Q: The site on this metal-sulfur cluster assembly factor from Bacteroidota mixes exposed oily side chains with charged ones, largely on loops. How does a small helical binder cover the oily parts without stranding a charge away from water?

The target is: MNIKTNSNEKCNYALQDLYHVDDPEIGLNIVDLGLLYEMYFDEVDNKLMCIMTLTTQFCPMGDAITTDTRASLAKSFPDWEVTVNLTFDPAWNFSMISPEGRTFLGR

The 80-residue starting binder is: SEAEGLAILDELADRIERALERGADSEEFERLFKEFMQAAMGIARRFGFTDPELFRRYMALVRRASLLRLRFLRRKAEAQ

Computed backbone of the complex, before any changes:
Amino acid sequence: MNIKTNSNEKCNYALQDLYHVDDPEIGLNIVDLGLLYEMYFDEVDNKLMCIMTLTTQFCPMGDAITTDTRASLAKSFPDWEVTVNLTFDPAWNFSMISPEGRTFLGR
Amino acid sequence: SEAEGLAILDELADRIERALERGADSEEFERLFKEFMQAAMGIARRFGFTDPELFRRYMALVRRASLLRLRFLRRKAEAQ
């Protein structure tokens, strides 16, 4: 699954730490789950906007996941203003899980 | 009580698992999953889970239901 971004370089850098951010309801990291839709990098104002989703809108741990995502991005870009926006459009679906993620979940 | 809430989630997770085993359609499966998750959200709001062991039990039930749903979605994708 491809993340929409205006900087592949910065996006790939951000992903390194985001692989350590888990969805605790599933036990798989948010990158392999395909939860990251967009990352926009405003280098003029040092602002990072991340648009992401959850596997369901009925997620009790949704605030924890978005908080952990913001913390990971703030670690990677410590002088930047980081905003994480949650969306359910498009709705997440199983095809968004990476091949590695599907192997981890055990078929 | 927290224990009663966990027992409710346990029964709802059992219903989800039985529906998966029976080959329930998407409408029935997603309704049961939604019922589970709405109950889980209400229980978390009401109790807060200051006891780490109760919170661990709560999260194990949520994970069980979530993984059951992923198994359902995987089977549905493979049937197409």
């Amino acid at each position: 699954m491809n993340i929409k971004t205006n900087s592949n370089e910065k996006c790939n850098y951000a992903l390194q730490d985001l692989y350590h951010v888990d969805d605790p309801e599933i036990g798989l990291n948010i990158v392999d789950l395909g939860l990251l839709y967009e990352m926009y990098f405003d280098e003029v104002d040092n602002k990072l906007m991340c648009i992401m989703t959850l596997t369901t809108q009925f997620c009790p741990m949704g605030d924890a996941i978005t908080t952990d995502t913001r913390a990971s991005l703030a670690k990677s870009f410590p002088d930047w203003e980081v905003t994480v926006n949650l969306t359910f459009d498009p709705a997440w679906n199983f095809s968004m899980i990476s091949p590695e993620g599907r192997t981890f979940l055990g078929r | 009580s927290e224990a009663e809430g966990l027992a409710i989630l346990d029964e709802l997770a059992d219903r989800i698992e039985r529906a998966l085993e029976r080959g329930a359609d998407s409408e029935e499966f997603e309704r049961l999953f939604k019922e589970f998750m709405q109950a889980a959200m209400g229980i978390a709001r009401r109790f807060g889970f200051t006891d780490p062991e109760l919170f661990r039990r709560y999260m194990a039930l949520v994970r069980r239901a979530s993984l059951l749903r992923l198994r359902f979605l995987r089977r549905k994708a493979e049937a197409q």

A: Its second helix lies against the target's Thr56, Phe58 and Pro60, while its third runs from Pro24, Glu25 and Ile26 across to Phe94. Every structure and binding outcome here is computed, not measured.

Q: The first design changes binder methionine 37 to glutamate and arginine 63 to glutamine. Met37 rests on the target's Phe58 and Pro60, while Arg63 lies against Glu25 and hydrogen-bonds to the Pro24 backbone. Should I worry about binding?

A: Yes, it is predicted to worsen greatly, and no reliable complex emerges. Putting a charge against oily rings is probably costly, but either substitution could be responsible.

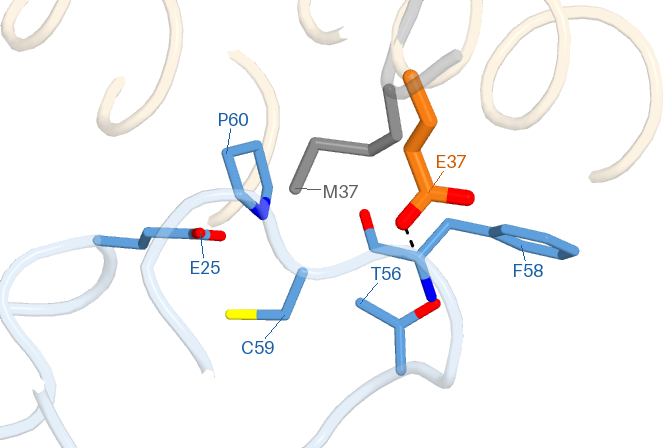
Methionine 37 to glutamate near target Phe58 and Pro60, with the old side chain gray, the new one orange and target residues blue. Here and below, any dashes link polar atoms that lie close in one sampled model; the text goes by what most predictions agree on, which may be fewer bonds.

Q: Binder Arg74 touches the target's Phe94 and Arg107 and hydrogen-bonds to the latter's backbone. Would arginine 74 to alanine bind better or worse?

A: Better, by prediction, making this the best design so far. Ala74 keeps only the Phe94 contact. Removing a positive charge beside Arg107 may be worth more than the lost hydrogen bond.

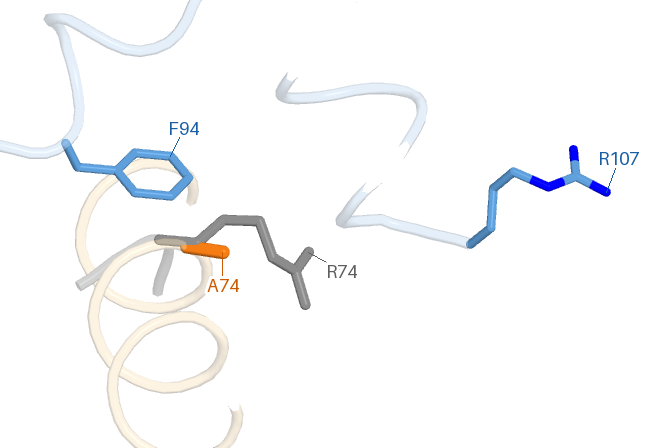
Arginine 74 to alanine beside target Phe94 and Arg107.

Q: Building on Ala74, take methionine 41 to valine and leucine 73 to glutamate. Met41 covers the target's Phe58, Cys59 and Pro60, and Leu73 meets Phe94. Does the binder attach better?

A: No, predicted attachment is far poorer, with no dependable placement. Valine shortens one oily contact and glutamate puts charge into another, so both may contribute.

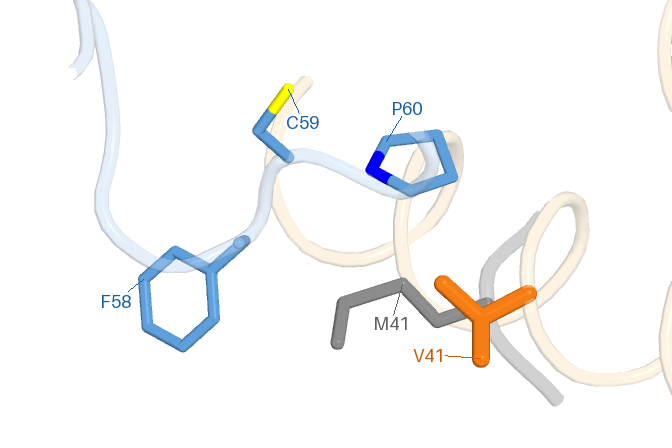
Methionine 41 to valine near target Phe58, Cys59 and Pro60.

Q: Binder Gln38 grazes the target's Phe58, and Val62 sits against Glu25. Is binding gained or reduced with glutamine 38 to tyrosine and valine 62 to threonine?

A: Sharply reduced in the prediction. Tyr38 lies on Phe58 and Thr62 still meets Glu25, so the contacts don't explain the drop.

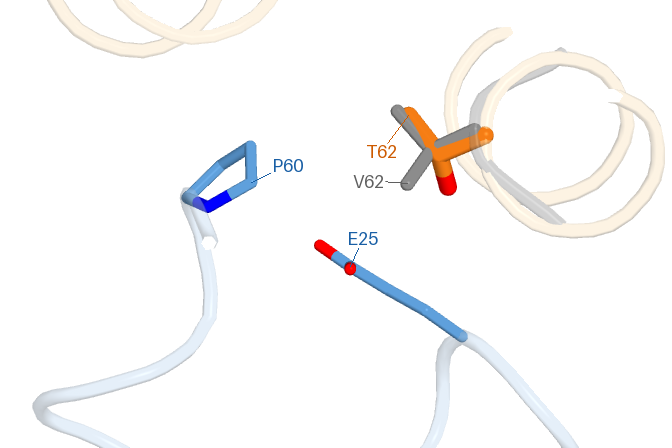
Valine 62 to threonine near target Glu25 and Pro60.

Q: Binder Gly42, in the second helix, has no lasting contact with the target. Could glycine 42 to alanine wreck binding?

A: No, it seems to leave predicted binding alone. Ala42 also stays clear of the target. Alanine generally suits helices better, but no benefit shows, and Gly42 stays.

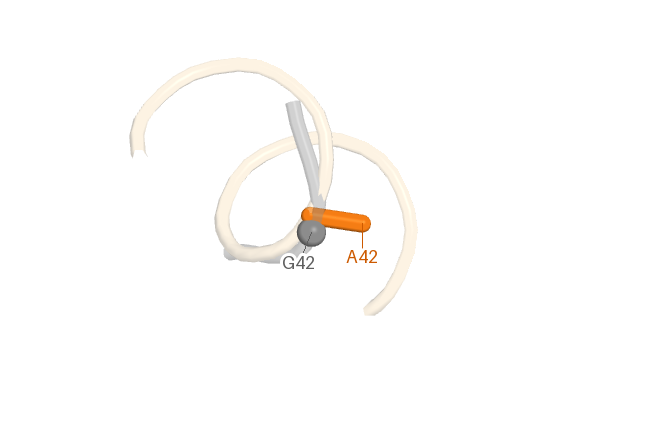
Glycine 42 to alanine, with no target residue close enough to draw.

Q: Would a design with glycine 5 to alanine and lysine 76 to alanine be a better or worse one to order? Neither binder residue keeps in touch with the target.

A: Neither; computed binding is about the same. Both alanines remain off the interface, which probably explains it, and neither is kept.

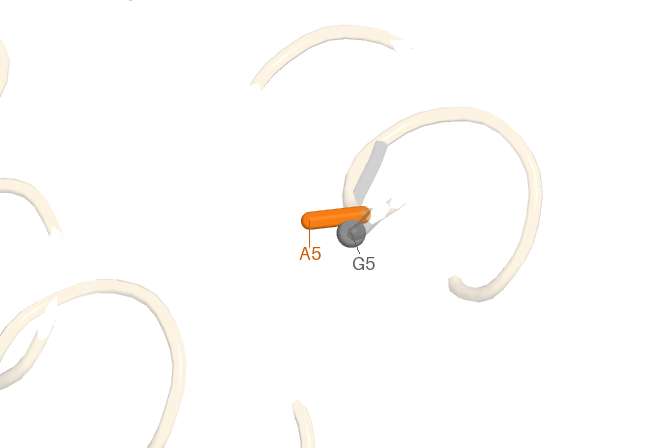
Glycine 5 to alanine, with no target residue within drawing range.

Q: Binder Arg63 and Arg69 hydrogen-bond to the target backbone at Pro24 and Thr55, respectively. After arginine 63 to aspartate and arginine 69 to valine, is attachment stronger?

A: No, it is predicted to be much weaker, and the binder's position becomes uncertain. Neither replacement can donate those bonds, and Asp63 would bring negative charge toward the target's Glu25. Their effects can't be separated.

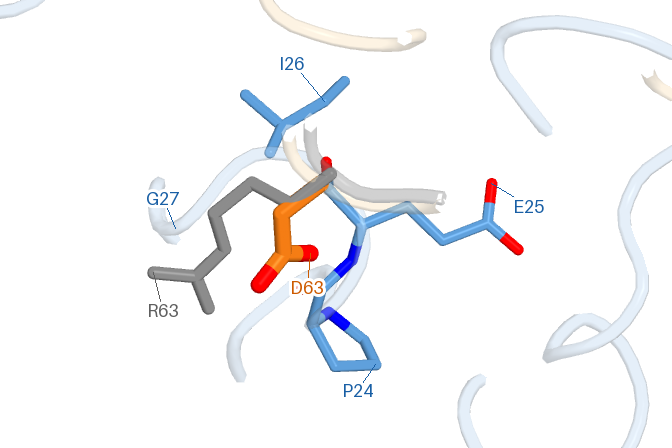
Arginine 63 to aspartate, with the variant overlaid on the earlier design's pose near target Pro24, Glu25 and Ile26.

Q: What about methionine 41 to arginine with tyrosine 58 to glutamine? Met41 spans the target's Phe58 to Pro60, and the binder's Tyr58 just brushes Pro60. Is binding gained or reduced?

A: Heavily reduced, the prediction says. Arg41 touches only Pro60, and Gln58 makes no stable contact. Both trade a less polar side chain for a more polar one, likely leaving the oily loop poorly covered.

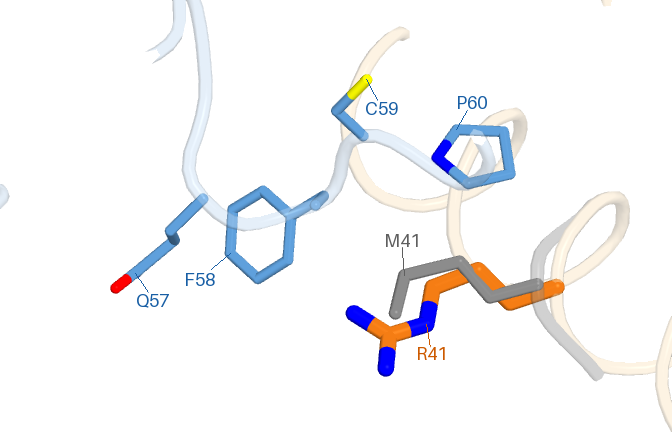
Methionine 41 to arginine near target Phe58, Cys59 and Pro60.

Q: Binder Phe33 leans on the target's Thr56, near the loop Met41 covers. Is phenylalanine 33 to glycine with methionine 41 to valine cause for concern?

A: Yes, predicted binding falls steeply, leaving no trustworthy complex. Both remove packing surface, and glycine may loosen the helix. Valine again comes with a second substitution, so its own cost is unknown.

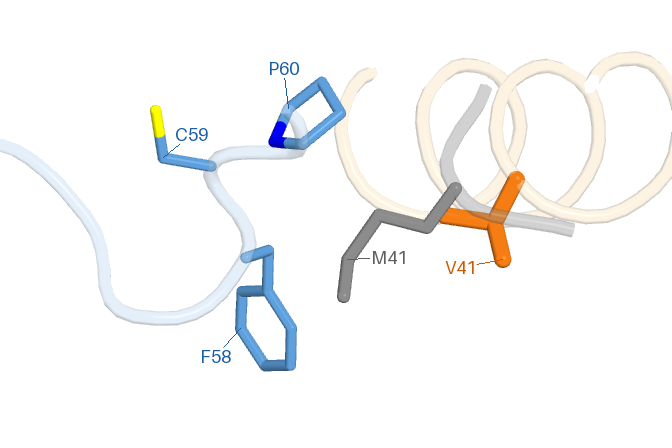
Methionine 41 to valine beside target Phe58 and Pro60.

Q: Phe33 and Arg69 meet neighboring target residues, Thr56 and Thr55. Does phenylalanine 33 to tyrosine with arginine 69 to asparagine bind better or worse than the best design so far?

A: Far worse by prediction, without a settled binding position. Asparagine may be too short to reach the Thr55 backbone, or tyrosine's hydroxyl may fit poorly.

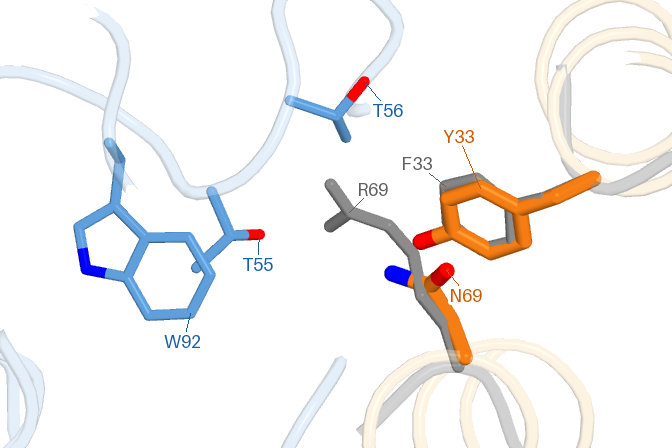
Arginine 69 to asparagine and phenylalanine 33 to tyrosine near target Thr55, Thr56 and Trp92.

Q: Does valine 62 to tyrosine alone, at the binder's contact with target Glu25, improve attachment?

A: No, modelled attachment is much poorer, and no convincing complex forms. The ring probably needs more room than there is. Threonine, which is valine's size, also appeared in a much weaker design, so polarity might matter too, though that design had another substitution.

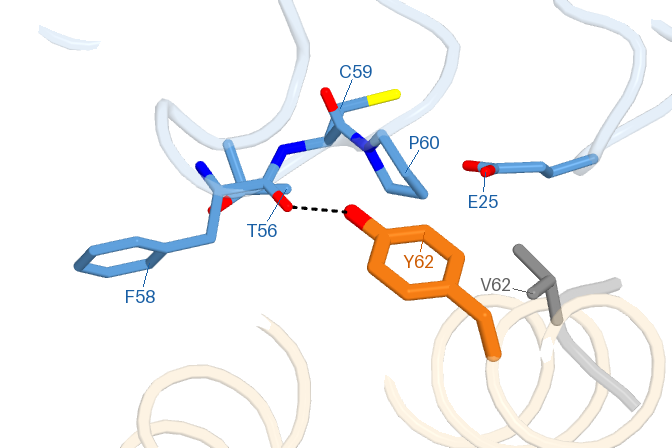
Valine 62 to tyrosine near target Glu25, Thr56 and Pro60.

Q: Is binding gained or reduced with methionine 41 to tyrosine and leucine 73 to tyrosine? The old residues sit on the target's Phe58 loop and Phe94, respectively.

A: Greatly reduced, as computed, with the placement left in doubt. Rigid rings may not settle where aliphatic chains do, although either one could account for the loss.

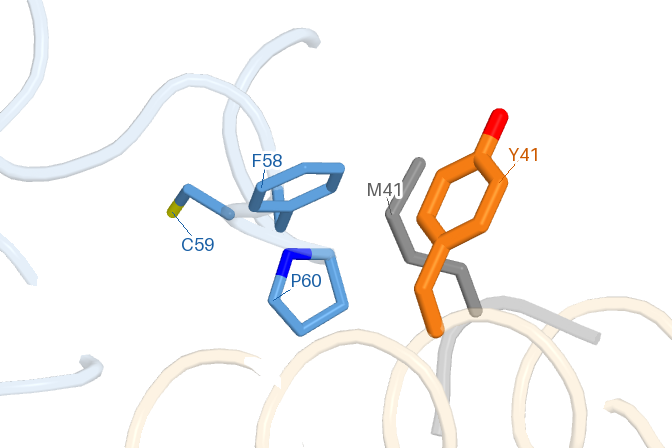
Methionine 41 to tyrosine near target Phe58, Cys59 and Pro60.

Q: Binder Leu6 makes no regular target contact, and Ala74 touches Phe94. Should leucine 6 to alanine with alanine 74 to glutamate worry me?

A: Yes, binding is predicted to worsen. Glu74 keeps the Phe94 contact and forms a salt bridge with the target's Arg107, while Ala6 stays away. The contacts don't account for this. Position 74 may prefer a small neutral residue to either charge, or losing Leu6 may weaken the binder's fold.

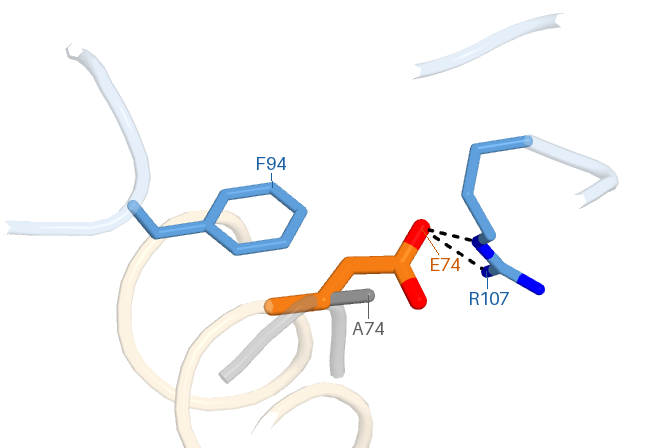
Alanine 74 to glutamate beside target Phe94 and Arg107.

Q: Binder Ser66 meets the target's Glu25, and Ala77 skims Phe94. Is a design with serine 66 to glutamine and alanine 77 to glutamate better or worse?

A: Better; predicted binding improves, and it becomes the best design so far. Gln66 hydrogen-bonds to Glu25 and reaches Ile26, while Glu77 lies against Phe94 and forms a salt bridge with the target's Arg102. Binder Met59 picks up contact with Glu25, and Leu67 loses Ile26. Both longer side chains plausibly help by reaching polar partners, but neither can be credited alone.

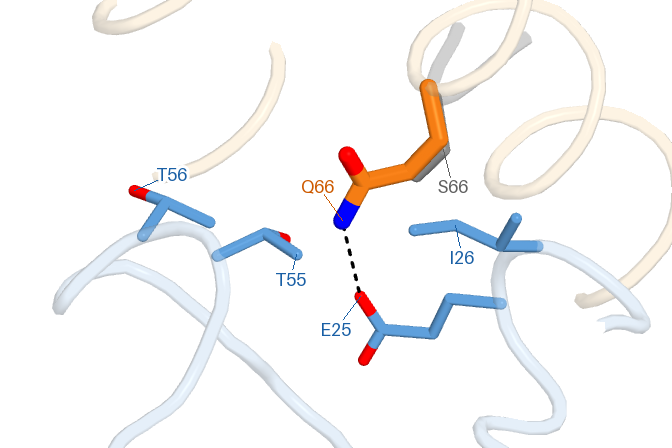
Serine 66 to glutamine near target Glu25 and Ile26.

Q: With Gln66 and Glu77 kept, Met41 still contacts the target's Phe58, Cys59 and Pro60. Does methionine 41 to phenylalanine make the binder attach better?

A: No, it is expected to attach far less well. Phe41 retains only Pro60, and binder Gln38 loses its contact with Phe58. Being oily is apparently not enough; methionine's flexible shape seems to count.

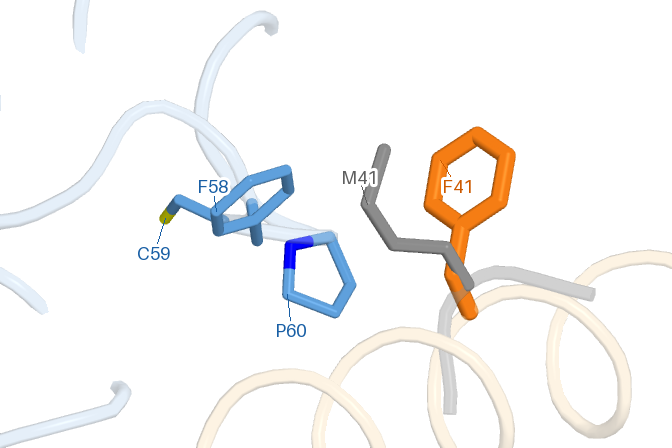
Methionine 41 to phenylalanine near target Phe58, Cys59 and Pro60.

Q: At that same contact, is binding gained or reduced with methionine 41 to serine?

A: Reduced by a wide margin in the prediction. Ser41 scarcely reaches Phe58 and Pro60. Taken with the other replacements, this suggests the loop needs a side chain that is long, pliable and nonpolar all at once.

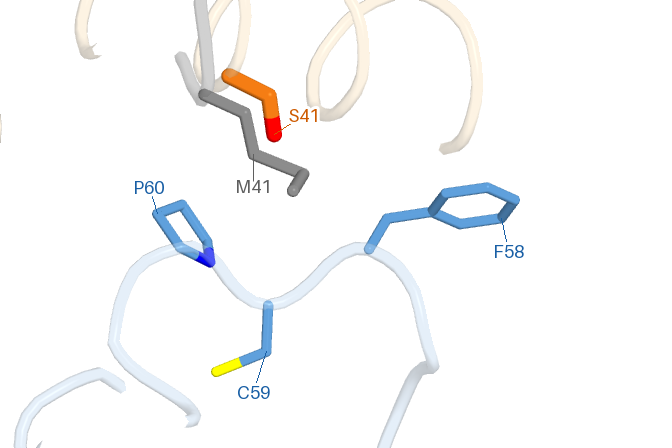
Methionine 41 to serine near target Phe58, Cys59 and Pro60.

Q: Binder Met37 also rests on the target's Phe58 and Pro60. Might methionine 37 to phenylalanine damage binding?

A: Yes, a large loss is predicted. Phe37 touches the same residues, so the contacts alone give no explanation. Perhaps the stiff ring fits them less closely than methionine does.

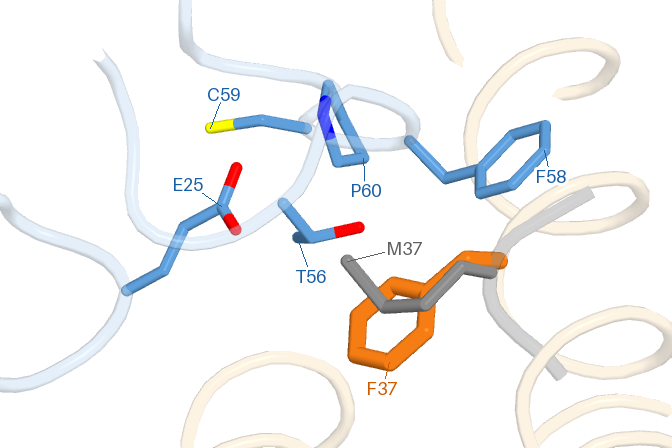
Methionine 37 to phenylalanine near target Thr56, Phe58 and Pro60.

Q: Binder Ile8 has no sustained target contact, and Gln38 lies on Phe58. Would isoleucine 8 to arginine with glutamine 38 to leucine bind better or worse?

A: Better, according to the prediction, so both are kept. Leu38 sits on Phe58, and Arg8 stays off the interface. Leucine is a plausible oily partner for that ring and is more compact than the earlier tyrosine, but an indirect effect of Arg8 can't be excluded.

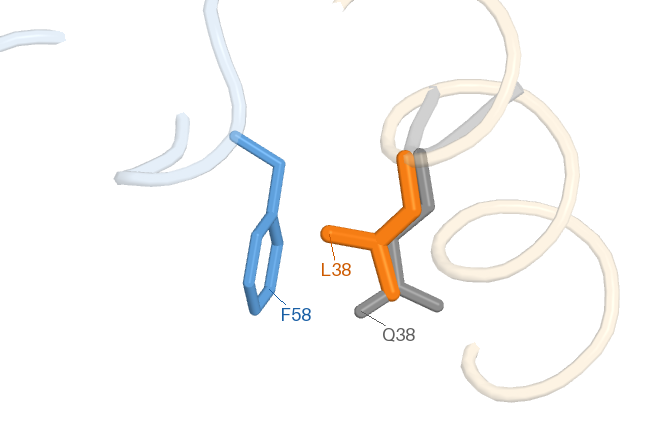
Glutamine 38 to leucine beside target Phe58.

Q: Which design is best overall?

A: That one, which carries Arg8, Leu38, Gln66, Ala74 and Glu77. It is predicted to bind far better than the starting binder, and its interface is modelled with confidence.

Its sequence is: SEAEGLARLDELADRIERALERGADSEEFERLFKEFMLAAMGIARRFGFTDPELFRRYMALVRRAQLLRLRFLARKEEAQ

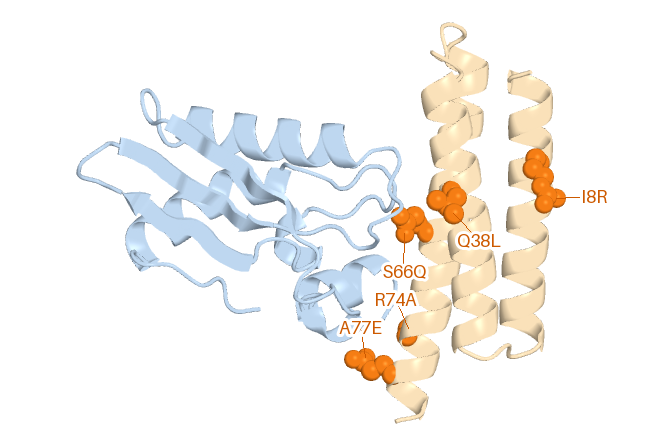
The whole final complex, with the target pale blue, the binder pale orange and side chains that differ from the start as orange spheres.

Q: What does this target want from a binder?

A: The predictions favor flexible, nonpolar cover for the target's Phe58 and Pro60, above all from binder Met37 and Met41, with Leu38 alongside. Near the target's Glu25, they favor compact Val62, positively charged Arg63 and a hydrogen-bond donor such as Gln66. Binder Phe33 and Arg69 meet Thr56 and the Thr55 backbone. Around the target's Phe94, the favored design has oily Leu70 and Leu73, small Ala74, and Glu77 reaching Arg102. Many of these preferences rest on paired substitutions and are tentative.

The clearest things to avoid, by prediction, are aromatic rings at binder positions 37, 41 and 62, a short polar residue at 41, and arginine at 74 beside the target's Arg107. Charges on the oily contacts also look unfavorable, and an added salt bridge does not by itself ensure better predicted binding.